# Recognizing ribosomal protein bS6 with a minibinder

An arginine stands on a β-strand of the target, small ribosomal subunit protein bS6, its long, positively charged side chain set between a leucine and a phenylalanine in the sequence. The surface around it is the site for a minibinder of 93 residues.

Target sequence: MYYENVFIFSGQLSQKSADDKLEESLEVIKKSGGKILKKESWGLRDLAYKIKKNSKGYYYMINCECKSSAFEEFHTKVKQDLSFLRFLNIKIKEVNKEASMLSESSEK

Starting binder sequence: GLVLRLMMRNPARALMFLLATGQIVEGASAEFEDEDGNVWELTAEQMDELREALREDDIGTIEPDEEDPNKFRAIWTDANGNERVLTVRRVPQ

Structure prediction before any mutation:
């Protein structure tokens, strides 16, 4: 199955620490037998509301081919790791080749 | 109210980015236009339900409805451990 995954990490981290948390998360997917197909960094962004006392977060978008059981660890991390702000995904039929979605907003 | 408009080829992906960016405004609805010009709608009530779910930290997965191509679903577990499902429908022409 193909998935688009969004990871959001605490904006209190350095850029390097956020990148390291992403790579750790990618290793979870790889160890479960998954493949990383695409990686996008959306940078440090304002949150619309505070999450775990954070007003900013580092956003990443990852396309993968894997089993859904790999995601249970990420939902656990959202509950247990203060630096792991959000994880959510979409089940897709095939990998999209579209550019970053944030540039696609119609109004400001 | 305010209507958020997203022009994306995949309306489920549009919802995922709306949720991920936290651009869920109280009292607003959202419309997503797909590559074929079809419009998909989240009502203000559905947007409010998603906003409350985001506060509880456990938004799960967005997936197509296998039986109805005019629907997709957001699925999560609420604070009580119950599975919740919200269905987004294509607006008829």
């Amino acid at each position: 199955m193909y998935y688009e995954n969004v990871f959001i990490f605490s904006g209190q981290l350095s850029q390097k620490s956020a990148d390291d948390k992403l790579e750790e998360s990618l290793e979870v997917i790889k160890k479960s037998g998954g493949k990383i197909l695409k990686k996008e960094s959306w940078g440090l962004r304002d949150l619309a509301y505070k999450i775990k006392k954070n007003s900013k977060g580092y956003y990443y978008m990852i396309n993968c081919e894997c089993k859904s059981s790999a995601f249970e660890e990420f939902h656990t991390k959202v509950k247990q790791d203060l630096s792991f702000l959000r994880f959510l995904n979409i089940k897709i039929k095939e990998v999209n080749k579209e550019a970053s979605m944030l540039s696609e907003s119609s109004e400001k | 109210g305010l209507v958020l408009r997203l022009m994306m080829r995949n309306p489920a992906r549009a919802l995922m980015f709306l949720l991920a960016t936290g651009q869920i405004v109280e009292g607003a609805s959202a419309e997503f236009e797909d590559e074929d010009g079809n419009v998909w709608e989240l009502t203000a009530e559905q947007m409010d339900e998603l906003r409350e779910a985001l506060r509880e930290d456990d938004i799960g997965t967005i997936e197509p409805d296998e039986e109805d191509p005019n629907k997709f679903r957001a699925i999560w577990t609420d604070a009580n451990g119950n599975e919740r499902v919200l269905t987004v429908r294509r607006v008829p022409q």

The arginine is target R86, and in the starting model it forms a salt bridge with binder D57. The binder's first helix lies across the target's sheet, while its fourth strand makes backbone hydrogen bonds with target N89 and K91. All structures and binding outcomes here are computed predictions, untested by experiment. Each candidate is made from the running best, initially the starting design, and compared with it.

## 1. I59R

Binder I59, on the fourth strand, rests against target L88. With arginine in its place, the candidate is predicted to bind more weakly, and the starting design remains the running best.

The complex cannot be modelled reliably, so the contacts of the arginine are unknown. A plausible cost is the placement of a charged group, which prefers water, where a hydrocarbon side chain meets a leucine.

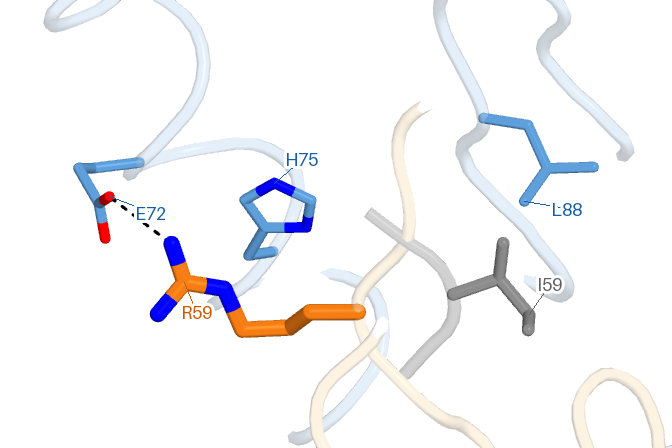
Binder replacement I59R, with the old side chain in gray, the new one in orange, and target E72, H75 and L88 in blue. Each close-up shows one of several predicted models, with close polar atoms joined by dashes; the discussion ignores those that don't recur across predictions.

## 2. M8I

Binder M8, on the first strand, has no persistent contact with the target. Replacing it with isoleucine leaves predicted binding about the same, and methionine is retained.

The isoleucine makes no lasting contact either, which probably explains the indifference. A hydrogen bond appears elsewhere, between binder D58 and target H75, without evident benefit.

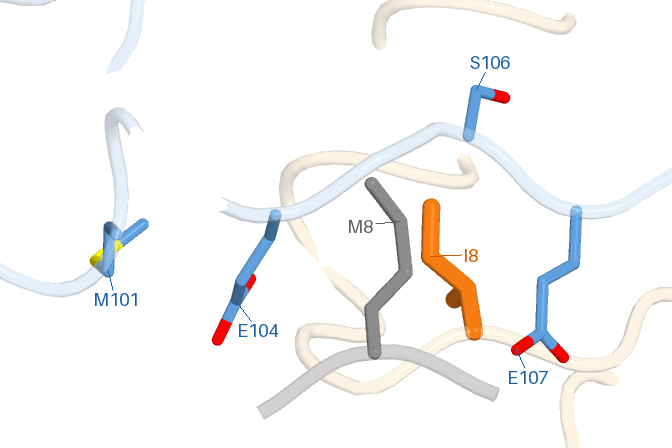
Binder replacement M8I, shown with target M101, E104, S106 and E107.

## 3. M16V

Valine replaces binder M16, which reaches from the first helix to target E4, V6, L88, N89 and I90. Predicted binding is weaker, and the replacement is set aside.

No dependable arrangement of the two proteins emerges. Methionine is long and flexible enough to spread over neighboring strands, whereas valine probably falls short of them. Its β-branched shape is also less favorable in a helix.

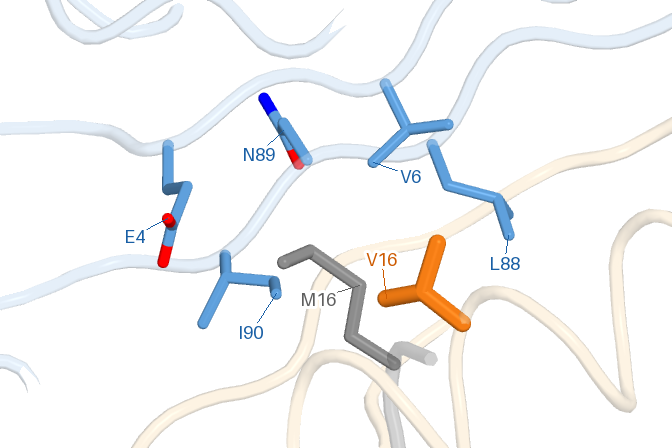
Binder replacement M16V, shown with target E4, V6, L88, N89 and I90.

## 4. R13Y

Binder R13, on the first helix, lies against target E4 and forms a salt bridge with it, although it also comes near the like charge of target K38. The candidate carrying tyrosine here is predicted to bind more weakly, so arginine stays.

The model is too uncertain to assign contacts to the tyrosine. A neutral ring cannot reproduce the salt bridge, and that loss may outweigh any relief from repulsion.

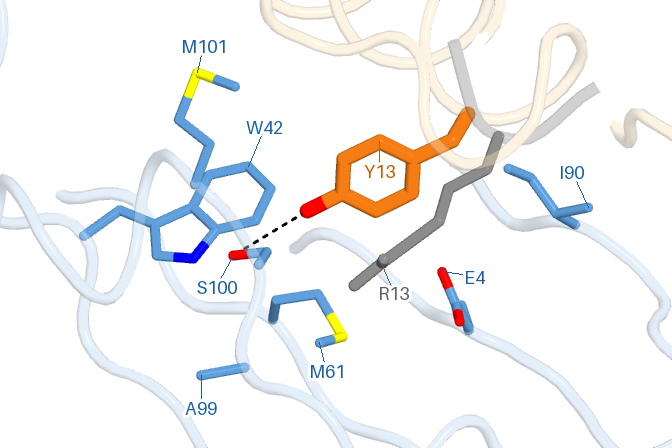
Binder replacement R13Y among target residues including E4, W42, I90 and M101.

## 5. G22Q

Binder G22, in a loop after the first helix, only grazes target A48 and Y49. With glutamine at this position, the candidate is predicted to bind more tightly and becomes the running best.

The glutamine settles against target L47, A48 and Y49 and hydrogen-bonds to the backbone of A48 and Y49. It appears to span a gap that glycine leaves open, bringing an amide to the exposed peptide groups of a loop.

Wider changes may contribute. Binder M8 now meets target S105, and binder R13 touches target I90 and forms a salt bridge with target E104. Meanwhile binder A12, F17 and L54 lose their packing against target I90, W42 and Y49, respectively.

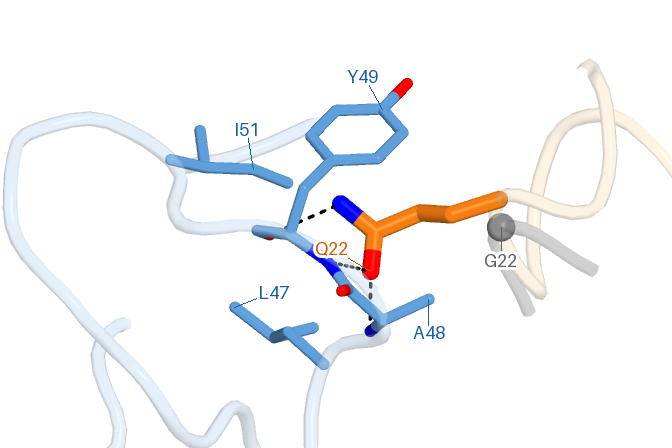
Binder replacement G22Q, shown with target L47, A48, Y49 and I51.

## 6. M16V

Valine again replaces binder M16, now in the design carrying Q22, where the methionine touches target M101 as well as E4, V6, L88, N89 and I90. Predicted binding is far weaker, and the running best keeps M16.

Once more the binder cannot be placed with confidence. A loss in both backgrounds supports the inference that this patch needs more reach than valine offers.

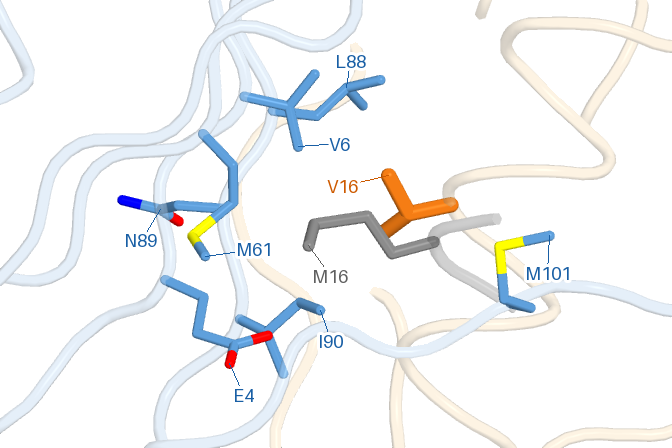
Binder replacement M16V among target residues including E4, V6, L88, I90 and M101.

## 7. A12V+I62V

Valine is introduced at two binder positions. A12, on the first helix, brushes target I90, while I62, on the fourth strand, packs against that residue and shares backbone hydrogen bonds with target N89 and K91. The candidate is predicted to bind far more weakly, and neither replacement is kept.

There is no trustworthy model of the new contacts. Added bulk at position 12 could crowd target I90, or the shorter side chain at 62 could cover it less well, but the effects cannot be separated.

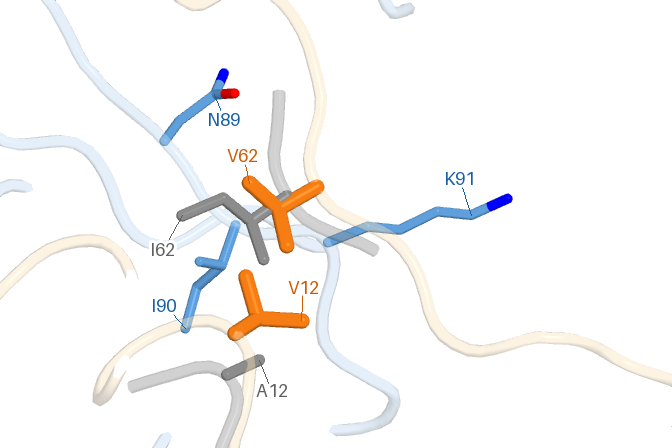
Binder replacements A12V+I62V, laid onto the earlier design's pose, with target N89, I90 and K91.

## 8. G60F

Phenylalanine replaces binder G60, a fourth-strand residue in faint contact with target H75, L88 and N89. Predicted binding is stronger, and F60 joins Q22 in the running best.

The new residue lies against target L88 and makes backbone hydrogen bonds with target F87 and N89, extending the pairing between strands. Phenylalanine favors β-structure much more than glycine does, so it may steady the backbone as well as cover nonpolar surface. Elsewhere, binder L19 gains packing against target L88, binder L54 against target R86, and binder D58 forms a salt bridge with target K52. Binder R13 loses contact with target M101.

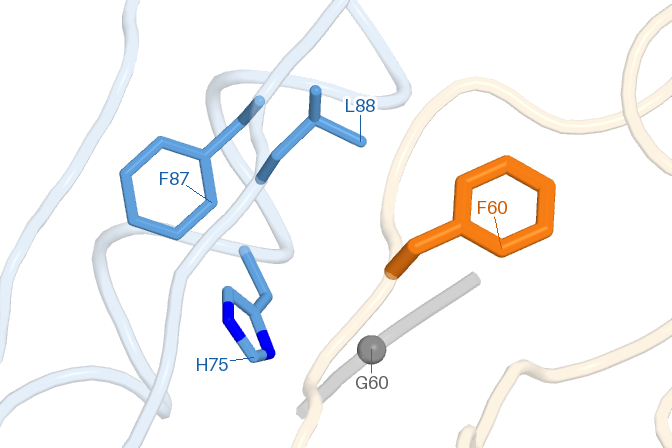
Binder replacement G60F, shown with target H75, F87 and L88.

## 9. L4H

Binder L4, on the first strand, scarcely reaches target E107. Histidine here makes no appreciable difference to predicted binding, and leucine is retained.

The histidine finds no steady partner, suggesting a peripheral position. Binder R9 gains contact with target E98 and binder I59 loses contact with target F87, with no apparent net effect.

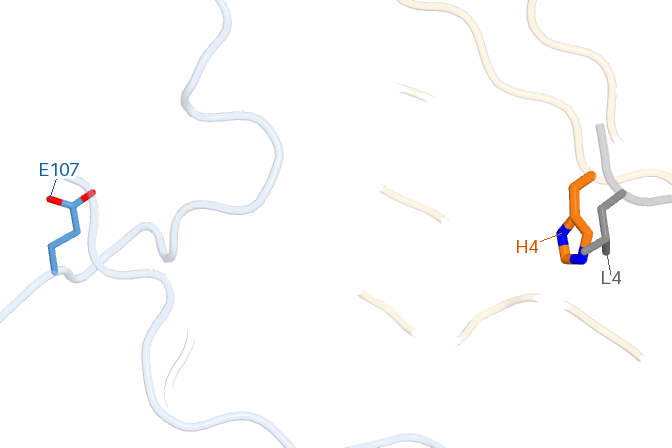
Binder replacement L4H, shown with target E107.

## 10. M7K+D57S

Lysine replaces binder M7, which skims target E104 and S105 from the first strand, and serine replaces binder D57, a loop residue now only marginally in touch with target R86. The candidate is predicted to bind more tightly, and both replacements are carried forward.

Binder K7 lightly touches target E104 and E107, and binder S57 still only grazes target R86. These contacts do not explain the gain. Attraction between the lysine and the glutamates is conceivable, but neither replacement can be credited alone.

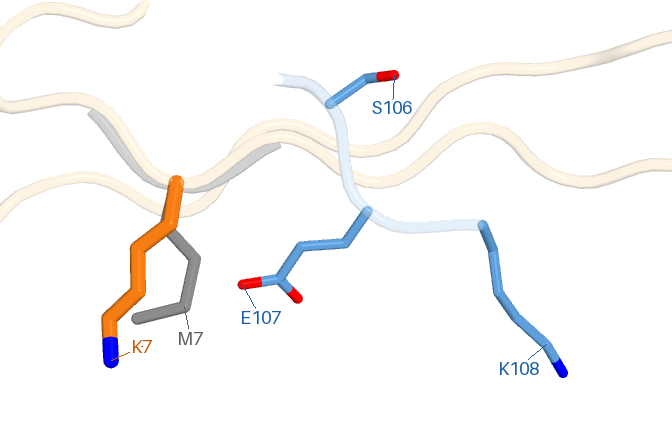
Binder replacement M7K, shown with target S106, E107 and K108.

## 11. D58E

Binder D58, in the loop before the fourth strand, forms salt bridges with target K52 and R86 and a backbone hydrogen bond with target F87. Lengthening it to glutamate leaves predicted binding essentially unchanged, so aspartate stays.

The glutamate preserves the backbone bond and the bridge to target K52, and adds packing against target K52 and L85. It gives up the bridge to target R86, and the exchange seems roughly even.

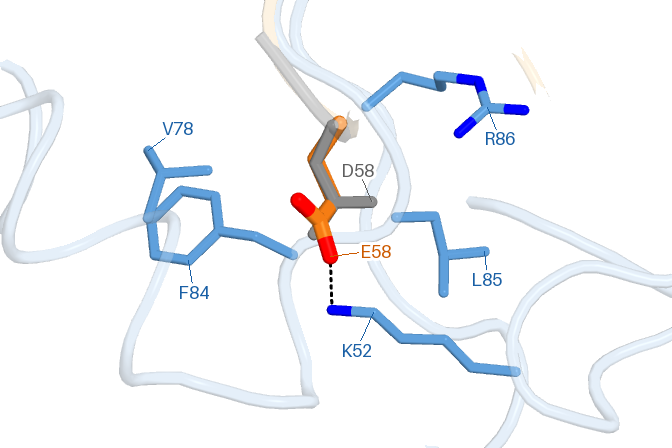
Binder replacement D58E, shown with target K52, V78, F84, L85 and R86.

## 12. Q22E

Glutamate replaces binder Q22, which rests on target L47, A48 and Y49 and hydrogen-bonds to the backbone of that loop. Predicted binding is weaker, and the running best is unchanged.

The glutamate leaves those partners, touching target I51 and forming a salt bridge with target R86, while binder A12 regains packing against target I90. Although similar to glutamine in shape, a carboxylate cannot donate hydrogen bonds. The new salt bridge apparently fails to repay the lost hold on the loop.

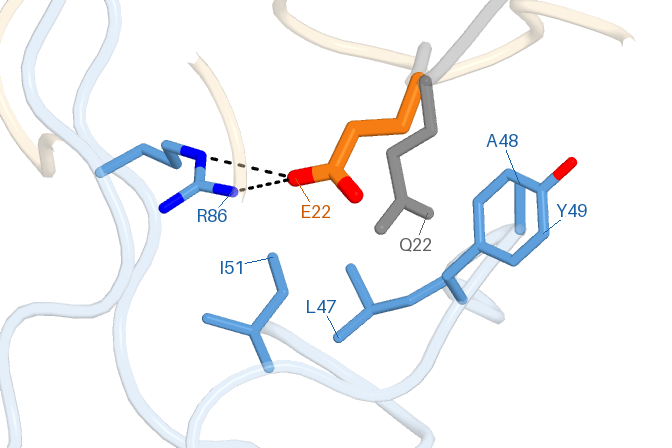
Binder replacement Q22E, shown with target L47, A48, Y49, I51 and R86.

## 13. L54D

Binder L54, on the second helix, leans on target R86 and hydrogen-bonds to it through the binder backbone. With aspartate in its place, the candidate is predicted to bind more tightly and becomes the running best.

The aspartate keeps the backbone bond, adds a salt bridge with target R86, and both touches and hydrogen-bonds to target Y49. Binder R13 also gains a hydrogen bond to the backbone of target A99. A carboxylate probably suits this spot because it can complement both an arginine's charge and a tyrosine's hydroxyl, whereas leucine offers only nonpolar contact.

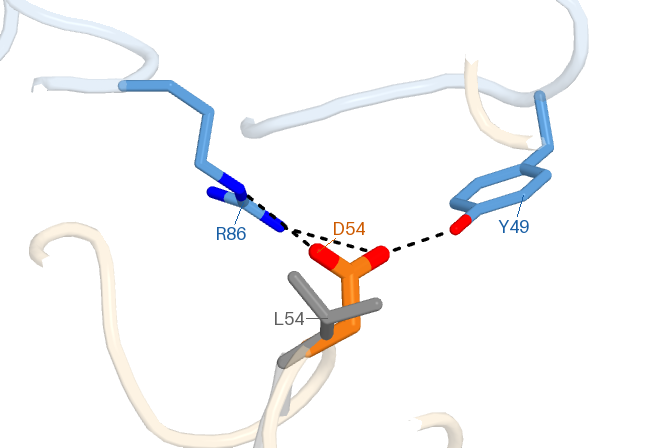
Binder replacement L54D, shown with target Y49 and R86.

## 14. I62W

Tryptophan replaces binder I62, whose side chain meets target I90 and whose backbone pairs with target N89 and K91. Predicted binding is far weaker, so isoleucine remains.

The tryptophan retains these contacts and also reaches target L88. The losses lie elsewhere: binder R13 gives up its hydrogen bond to target A99 and its packing against target M101, and binder D54 no longer packs against target Y49. The large ring may shift the binder enough to loosen other parts of the interface.

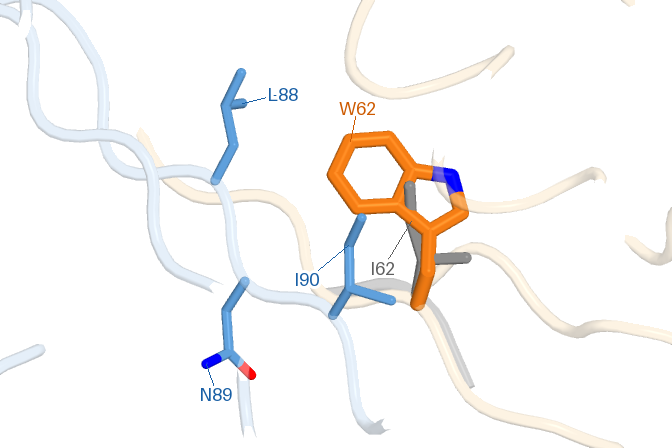
Binder replacement I62W, shown with target L88, N89 and I90.

## 15. Q22M

Binder Q22, still lying along target L47, A48 and Y49 and bonded to the loop's backbone, is changed to methionine. The candidate is predicted to bind far more weakly, and glutamine is kept.

Methionine touches target L47, Y49 and I51 but makes none of the hydrogen bonds, and binder D54 loses its packing against target Y49. Together with the glycine and glutamate variants, this suggests that the loop needs an amide as well as a side chain of sufficient length.

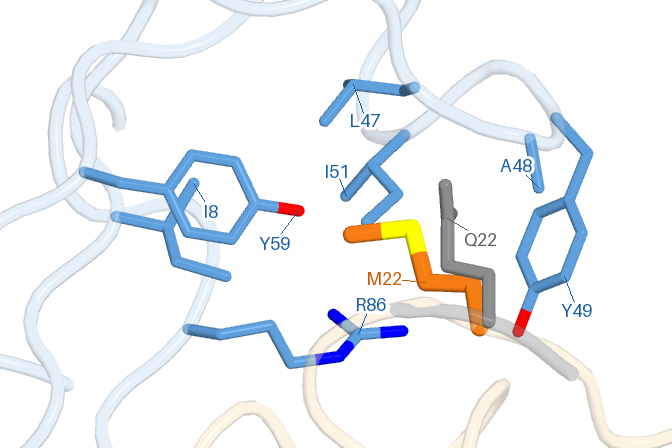
Binder replacement Q22M among target residues including L47, A48, Y49 and I51.

## 16. I59W

Binder I59 now sits against H75, V78 and K79 on a target helix. When tryptophan takes its place, predicted binding is weaker, and the running best stands.

The ring keeps contact with target H75 and V78, leaves K79, and reaches target F71, F74 and F87. The contacts alone do not explain the decline. Since arginine also fares worse here, a compact aliphatic side chain may simply be easier to accommodate.

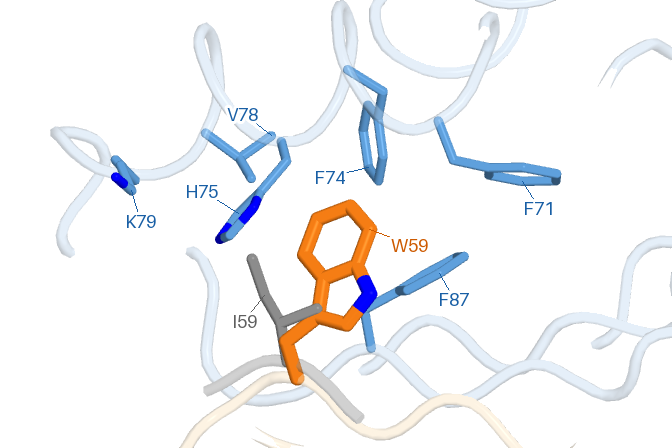
Binder replacement I59W, shown with target F71, F74, H75, V78, K79 and F87.

## What bS6 asks of a binder

The best design overall is candidate 13, which carries M7K+G22Q+L54D+D57S+G60F. It is predicted to bind far more tightly than the starting design, and its interface is modelled with confidence.

Final binder sequence: GLVLRLKMRNPARALMFLLATQQIVEGASAEFEDEDGNVWELTAEQMDELREADRESDIFTIEPDEEDPNKFRAIWTDANGNERVLTVRRVPQ

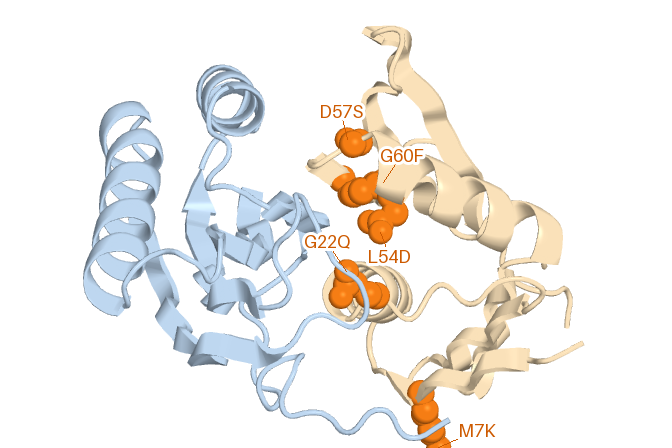
The whole final complex, with the target in pale blue, the binder in pale orange, and side chains that differ from the start as orange spheres.

The predictions favor a binder strand that pairs with the backbone of target F87, N89 and K91, with phenylalanine at binder position 60 and compact isoleucines at 59 and 62. On the binder's first helix, they favor a long, flexible methionine at 16 to cover the target's sheet, and an arginine at 13 to meet target E4 and E104.

Beside this core, the favored contacts are polar: a glutamine amide at binder position 22 for the backbone of target A48 and Y49, and an aspartate at 54 for target R86 and Y49. Either acidic residue serves at binder position 58, and positions 4 and 8 tolerate the replacements tried. Binder K7 and S57 are supported only as a pair.

The predictions disfavor valine at binder position 16, tyrosine at 13, glutamate or methionine at 22, arginine at 59, and the combination A12V+I62V. They also disfavor tryptophan at 59 or 62, where the larger side chain touches more of the target yet gives weaker predicted binding.